# Shaping a nanobody against the Pelle death domain

The nanobody in this study covered a mostly helical surface on the death domain of Pelle, a kinase in the Toll pathway of Drosophila melanogaster. The surface combined a polar loop, a helix bearing small and hydrophobic side chains next to two lysines, and a stretch near the C-terminus with an exposed aspartate and tyrosine.

Target sequence: GSHMSHLDNTMAIRLLPLPVRAQLCAHLDALDVWQQLATAVKLYPDQVEQISSQKQRGRSASNEFLNIWGGQYNHTVQTLFALFKKLKLHNAMRLIKDYVSEDLHKYI

Starting nanobody sequence: QVQLQESGGGLVQPGGSLRLSCAASGTGFLSLDVGWYRQAPGKERELVASIHGGIIELYAESVEGRFTISRDNVKNTLYLQMNSLKPEDTAMYYCRDFISGSWGQGTQVTVSS

Folding the sequences together gives this model.
């Protein structure tokens, strides 16, 4: 397993503090961008259906995306930050900036 | 710690191209979070291009559309393809593995007529 730190090193997505994760998911759900996220990381069709099914049940699509994609060892908060930059989701970047390398802050 | 060695720098005319390589040596492997930095004389080292999670590429605005970062996991090597080079691209170029914190020793790129 990895050893994670929230300073300038990578942190596993599952280790994001619950208030930060809740705020992030609320923000992303309000923008309704889960399909853009799924497309950008090339989720398999069955993974996309899994997220869609949770959304149809009234649950957070963004949280399910983070469960599925963020459950992989090498998908870290820094990887998520880079994904947000690619999709021009600057407020989402601000929500998690303290958990990524400071060298990436210039992309906000 | 992974040890990183850059190569492929040199002198090139404006408009030319170079491909930089960063080989991981010994028993170390490149992580999924890697990048290229550059440092021009009198300036701070700046991140130029990076790959995150093995798939998400980011570029500094000054090089977007001209530079391409890539990796070859079989060769354990990170690349930077630099096209349409300009004099302002002149710098020492370094690779970095964000997970290990390792840096290469650098390779000089000089763009001059």
């Amino acid at each position: 397993g990895s050893h994670m730190s929230h300073l300038d090193n990578t942190m596993a997505i599952r280790l994001l503090p619950l208030p930060v994760r809740a705020q992030l998911c609320a923000h992303l759900d309000a923008l309704d961008v889960w399909q853009q996220l799924a497309t950008a990381v090339k989720l398999y069709p069955d993974q996309v259906e899994q997220i869609s099914s949770q959304k149809q049940r009234g649950r957070s699509a963004s949280n399910e995306f983070l469960n599925i994609w963020g459950g992989q060892y090498n998908h870290t908060v820094q990887t998520l930050f880079a994904l947000f930059k690619k999709l021009k989701l600057h407020n989402a970047m601000r929500l998690i900036k303290d958990y990524v390398s400071e060298d990436l802050h210039k992309y906000i | 710690q992974v040890q990183l060695q850059e190569s492929g720098g040199g002198l090139v005319q404006p408009g030319g191209s170079l491909r930089l390589s960063c080989a991981a040596s010994g028993t170390g492997f490149l992580s999924l979070d890697v990048g290229w930095y550059r440092q021009a004389p009198g300036k701070e080292r700046e991140l130029v291009a990076s790959i995150h999670g093995g798939i998400i590429e980011l570029y500094a605005e000054s090089v977007e559309g001209r530079f391409t970062i890539s990796r070859d996991n079989v060769k354990n090597t990170l690349y930077l393809q630099m096209n349409s080079l300009k004099p302002e691209d002149t710098a020492m170029y370094y690779c970095r593995d964000f997970i290990s914190g390792s840096w290469g020793q650098g390779t000089q790129v000089t763009v001059s007529s």

Residues are numbered sequentially along each chain, with no antibody numbering scheme. All structures, and every verdict on whether binding rose, fell or held steady, were computed rather than measured.

In the starting model, the binder's CDR2 lay against the target's helices, with H52 on Q78, T79, A82 and L104, and with I56 and L58 sharing A82. From CDR1, D33 hydrogen-bonded to the target's Q78. The binder's Y37 and R96 both held the target's D103, through a hydrogen bond and a salt bridge respectively. Each mutant was built from, and compared with, the working design, meaning the best one up to that point.

1. G53L was predicted to impair binding severely. The binder's G53, in CDR2, had made a backbone hydrogen bond to the target's T79, and with leucine there the complex could not be modelled reliably. Glycine lets a backbone approach closely and turn tightly, so the leucine may have crowded the target or distorted the loop.

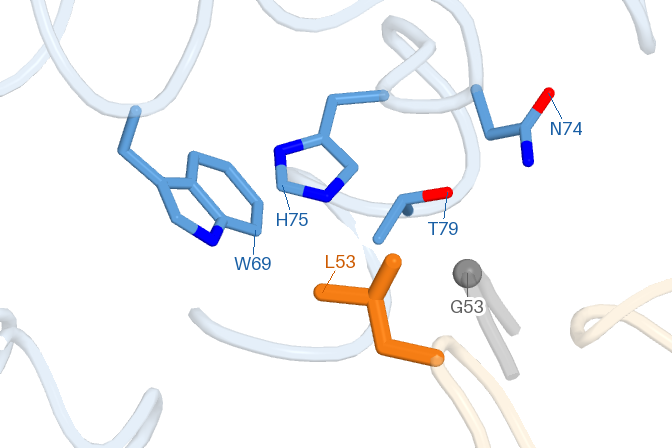
G53L near the target's W69, N74, H75 and T79, with the old side chain in gray, the new one in orange and target residues in blue. The close-ups each come from a single predicted structure, whose polar contacts are dashed; a bond that most other predictions lack is treated as absent in the text.

2. F98V, in CDR3, was predicted to impair binding. The phenylalanine had only brushed the target's N9, Q78 and S101, and the valine brushed D8 and Q78. Such faint contacts explain little, though the large ring may have covered the edge of the interface or supported its own loop better.

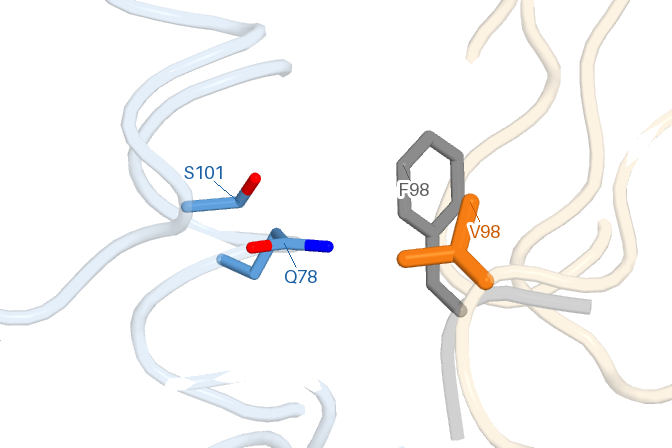
F98V beside the target's Q78 and S101.

3. L32Q left predicted binding essentially unchanged. The CDR1 leucine had rested on the target's N74, whereas the glutamine found no lasting partner. That contact with the polar loop was apparently cheap to lose. The starting sequence remained the working design.

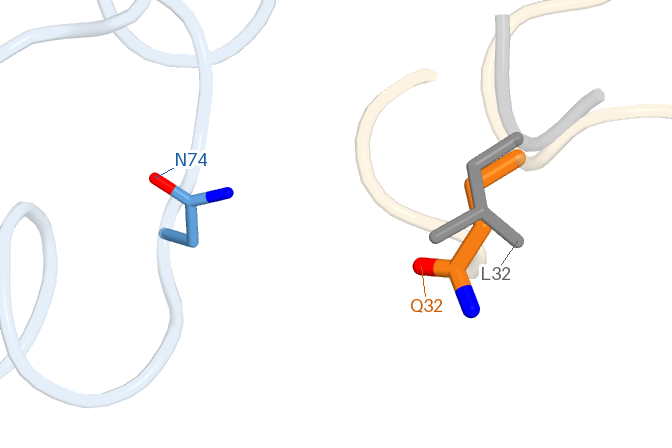
L32Q next to the target's N74.

4. With Y59W, binding was predicted to be greatly impaired. This CDR2 tyrosine had merely grazed the target's Y107, yet the tryptophan mutant had no dependable binding position. So light a contact does not account for the loss. The larger ring might have disturbed the nanobody's own structure beside L58.

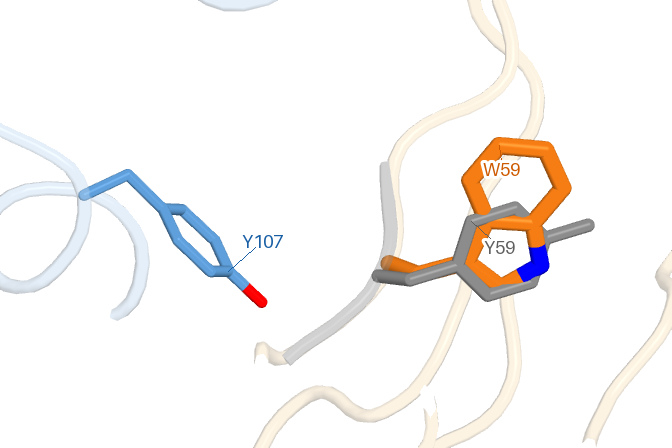
Y59W with the target's Y107.

5. I56V, L58Y and R96F together were predicted to impair binding heavily, and no trustworthy complex emerged. Before the change, I56 had leaned on the target's A82 and L83, L58 on A82, K85 and Y107, and R96 had paired with D103. The mutant shortened one hydrophobic side chain, enlarged another and removed the charge from a salt bridge. Any of these could have been responsible.

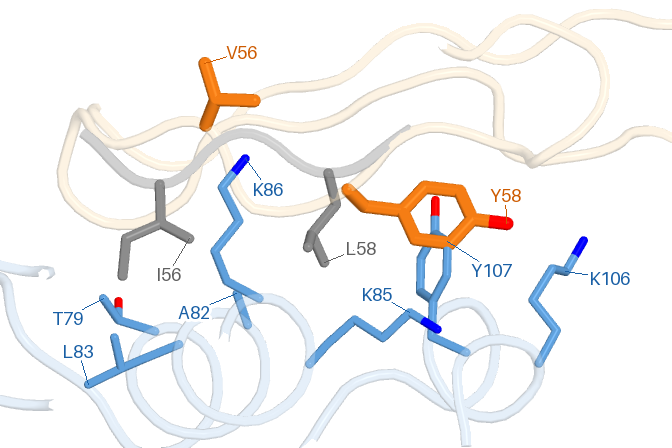
L58Y and I56V, with the mutant laid onto the earlier design's pose, among target residues including A82, L83, K85 and Y107.

6. I56T alone was predicted to impair binding sharply, leaving the nanobody's placement uncertain. Threonine keeps isoleucine's branched shape but is shorter and carries a hydroxyl. The target's A82 and L83 have nonpolar side chains with nothing to offer that hydroxyl, which suggests that this spot needed a full hydrophobic side chain.

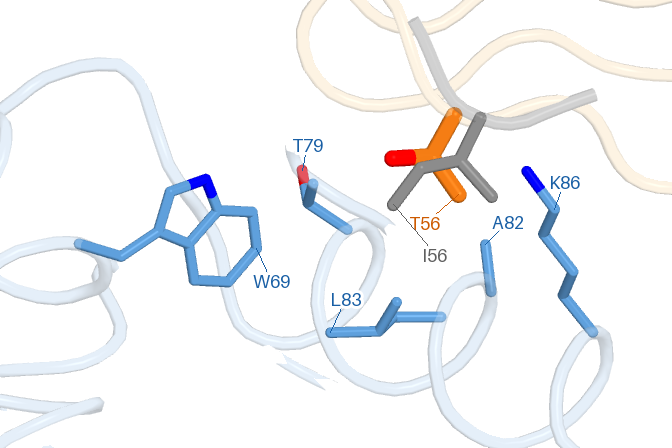
I56T facing the target's A82 and L83, with W69, T79 and K86 nearby.

7. For D33G, H52Y and Y59V in combination, the prediction was badly impaired binding, with no reliable model of the complex. Glycine could not supply D33's hydrogen bond to the target's Q78. Tyrosine added bulk where H52 had nestled among Q78, T79, A82 and L104, and valine removed the ring that had grazed Y107. The individual effects could not be separated.

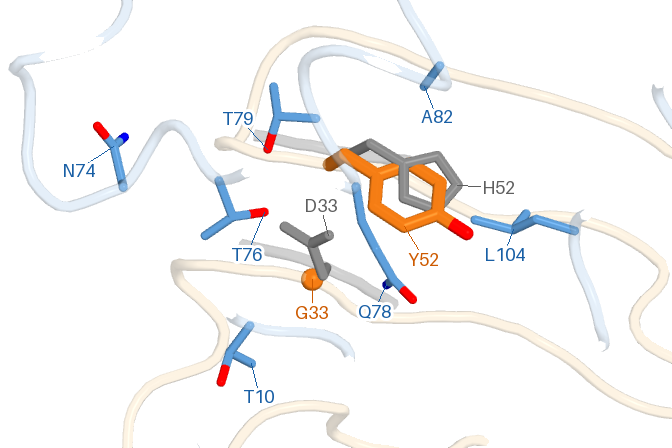
H52Y and D33G near the target's Q78, T79, A82 and L104.

8. I55R was predicted to impair binding. The CDR2 isoleucine had lain against the target's V41, while the arginine brought a positive charge close to the target's K42. Repulsion between the two is a plausible cause, perhaps compounded by the loss of the nonpolar contact.

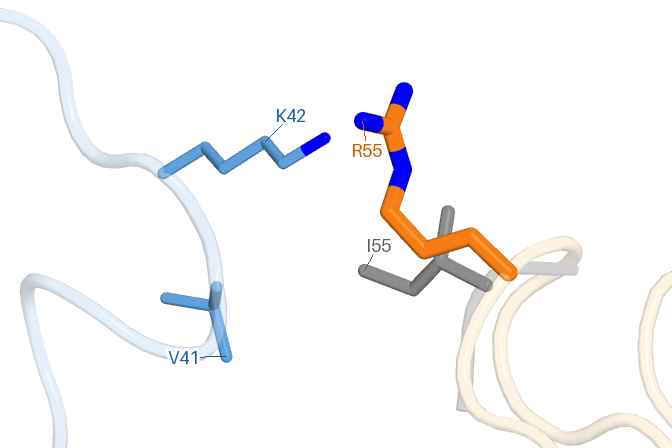
I55R beside the target's V41 and K42.

9. D33E was predicted to improve binding greatly. The aspartate had hydrogen-bonded to the target's Q78, and the glutamate bonded to both Q78 and T79 while also resting against T79. One extra methylene apparently let the same acidic group reach both polar side chains. Contacts changed farther away too: the binder's L47 traded Y107 for L104, L58 gained K86, and the backbone of A60 hydrogen-bonded to Y107. This mutant became the working design.

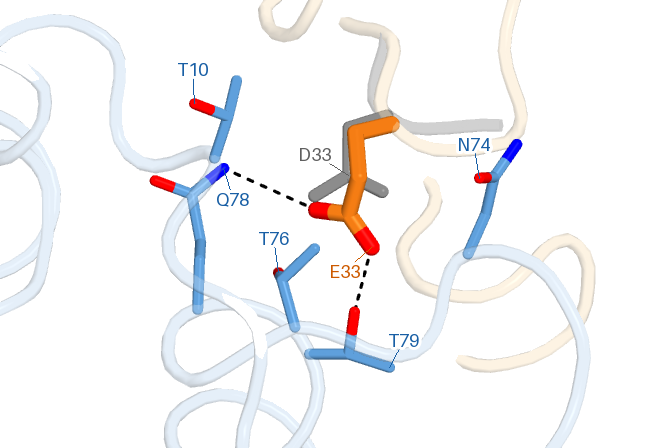
D33E with the target's Q78 and T79, and T10, N74 and T76 around them.

10. Combining E33L, G53P and Y59F was predicted to impair binding drastically, and the complex was no longer well defined. Leucine's side chain could make neither of E33's hydrogen bonds to the target's Q78 and T79. Proline would constrain the backbone where G53 now skimmed H75 and T79, and phenylalanine removed a hydroxyl from the residue near Y107. The loss of the glutamate is a natural suspect, but it was not tested alone.

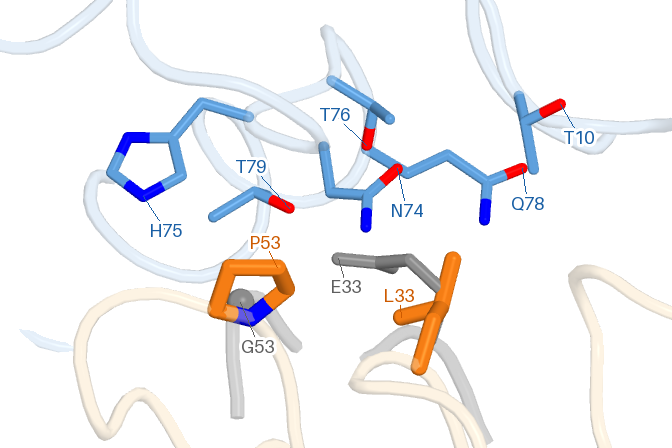
E33L and G53P near the target's N74, H75, Q78 and T79.

11. L32K, E33I and G53S were likewise predicted to impair binding severely as a set, with no convincing placement on the target. Lysine replaced the leucine on the target's N74, isoleucine took away the polar group that held Q78 and T79, and serine added a side chain close to H75 and T79. Like the previous mutant, this one changed both E33 and G53, so it could not show which mattered more.

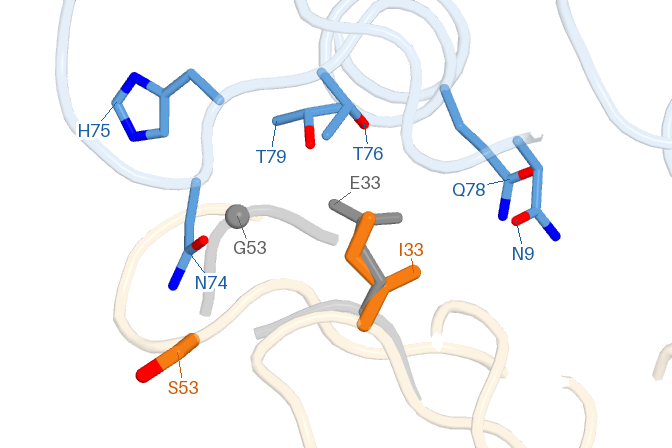
E33I and G53S beside the target's N74, H75, Q78 and T79.

12. G28S, F29S and L32Y, all in CDR1, were together predicted to improve binding. Positions 28 and 29 made no persistent contact with the target before or after, and Y32 lay on the target's N74 as the leucine had. Elsewhere, the binder's E33 settled against Q78 and F98 against S101. The tyrosine may have offered a broader face to the target's loop, or the serines may have altered the shape of CDR1. All three mutations were carried into the working design.

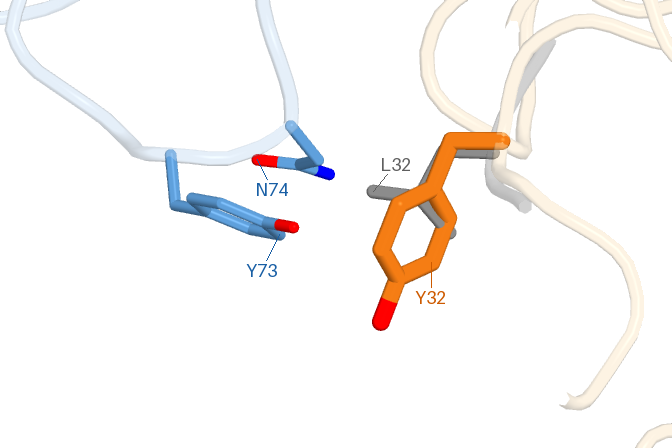
L32Y with the target's Y73 and N74.

13. The mutant carrying Y32G, F98S and I99M was predicted to impair binding. Glycine kept only a trace of Y32's contact with the target's N74, and serine gave up F98's contact with S101, just brushing T10 and Q78. Methionine lay against T10 and T76, where I99 had only grazed T10, but the binder's L47 lost L104. The added contact apparently did not make up for removing two aromatic rings, which fits the earlier result for F98V.

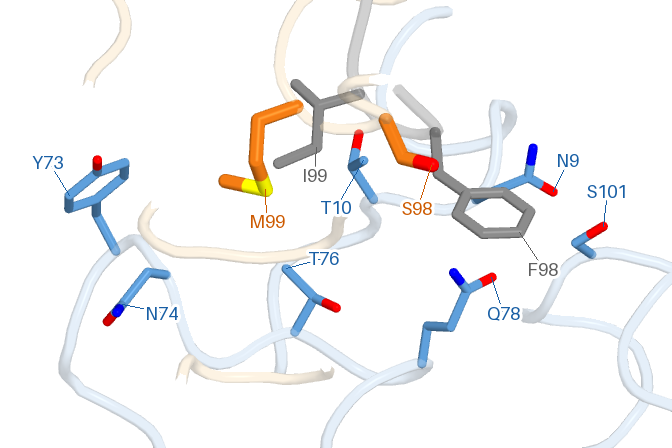
I99M and F98S among target residues including T10, T76, Q78 and S101.

14. A steep impairment of binding was predicted for L58P, Y59F and F98K, which gave no dependable complex. L58 had spanned the target's A82, K85, K86 and Y107, a reach that proline lacks, and proline could also have disrupted the local backbone. The mutant additionally lost the hydroxyl of Y59 and put a charge where F98 had met S101. No single mutation could be blamed.

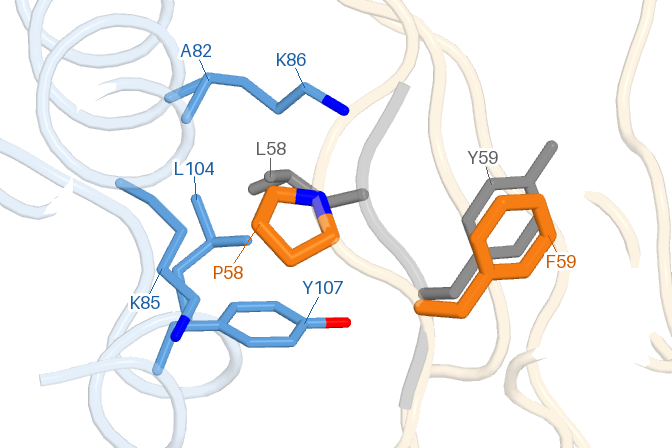
L58P and Y59F, with the mutant laid onto the earlier design's pose, near the target's A82, K85, K86, L104 and Y107.

15. L58W was predicted to impair binding markedly. The nanobody moved on the target, and the tryptophan lay against L7 and D103 instead of the leucine's partners A82, K85, K86 and Y107. Backbone hydrogen bonds from the binder's L47 to K106 and from A60 to Y107 disappeared, as did E33's packing against Q78. The indole was probably too large for the space that leucine had filled.

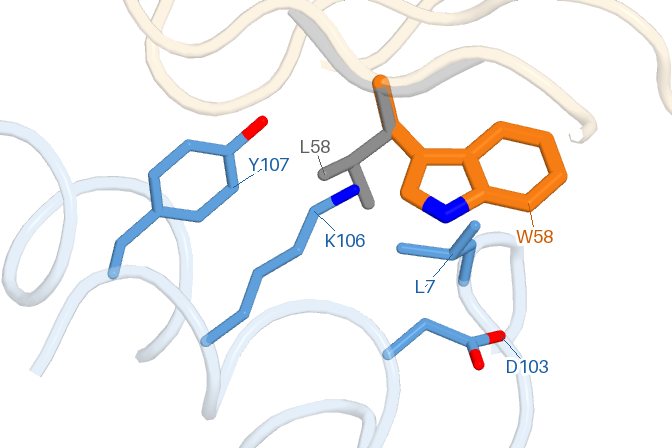
L58W, with the old binder laid onto the new pose, near the target's L7, D103, K106 and Y107.

16. I55Y was predicted to improve binding. By this stage the isoleucine had no stable contact with the target, whereas the tyrosine hydrogen-bonded to W69 and H75 and lay against H75. The binder's Y32 also gained a hydrogen bond and packing with Y73, and the backbone of G53 bonded to N74. An uncharged ring with a hydroxyl seems to have suited these aromatic, polar neighbours, without the repulsion from K42 suspected for arginine. The mutation was kept.

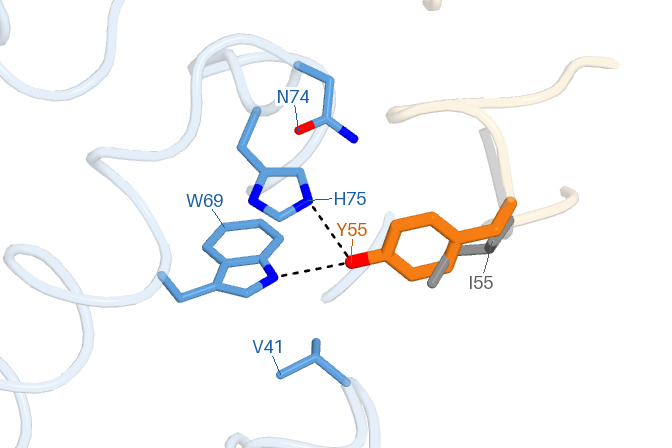
I55Y beside the target's W69, H75, N74 and V41.

That last mutant was the best design overall. It carried G28S, F29S, L32Y, D33E and I55Y, was predicted to bind far better than the starting nanobody, and had a confidently modelled interface.

Final nanobody sequence: QVQLQESGGGLVQPGGSLRLSCAASGTSSLSYEVGWYRQAPGKERELVASIHGGYIELYAESVEGRFTISRDNVKNTLYLQMNSLKPEDTAMYYCRDFISGSWGQGTQVTVSS

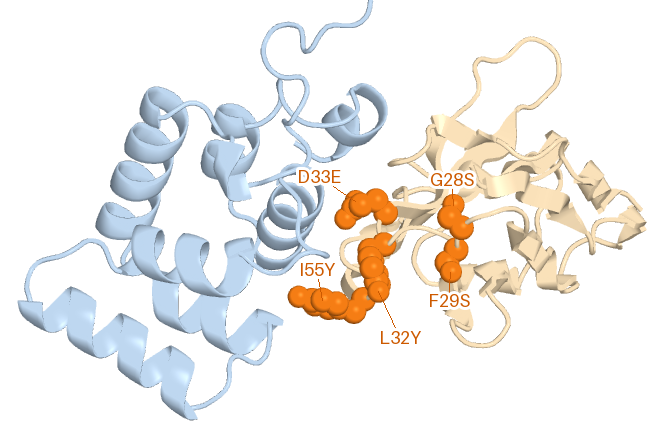
The whole final complex, with the target in pale blue, the binder in pale orange and the side chains that differ from the start as orange spheres.

On this target, the predictions favored well-placed hydrogen bonds around a closely fitted hydrophobic centre. The largest predicted gain came from glutamate at binder position 33, long enough to reach both Q78 and T79 of the target. Tyrosine at 55 engaged the target's W69 and H75, and tyrosine at 32 met Y73 and N74, although its benefit was never isolated. In the centre, the models favored isoleucine at 56 and leucine at 58, covering the target's A82, L83, K85, K86 and Y107, along with glycine at 53 and phenylalanine at 98. The binder's H52 stayed against the target's Q78 helix, and Y37 and R96 held D103, but none of the three was changed alone.

The predictions argued against bulk at binder position 53, a smaller polar residue at 56, tryptophan at 58 or 59, a smaller side chain at 98, and a positive charge at 55 near the target's K42. They also disfavored every combination that took the acidic side chain away from position 33.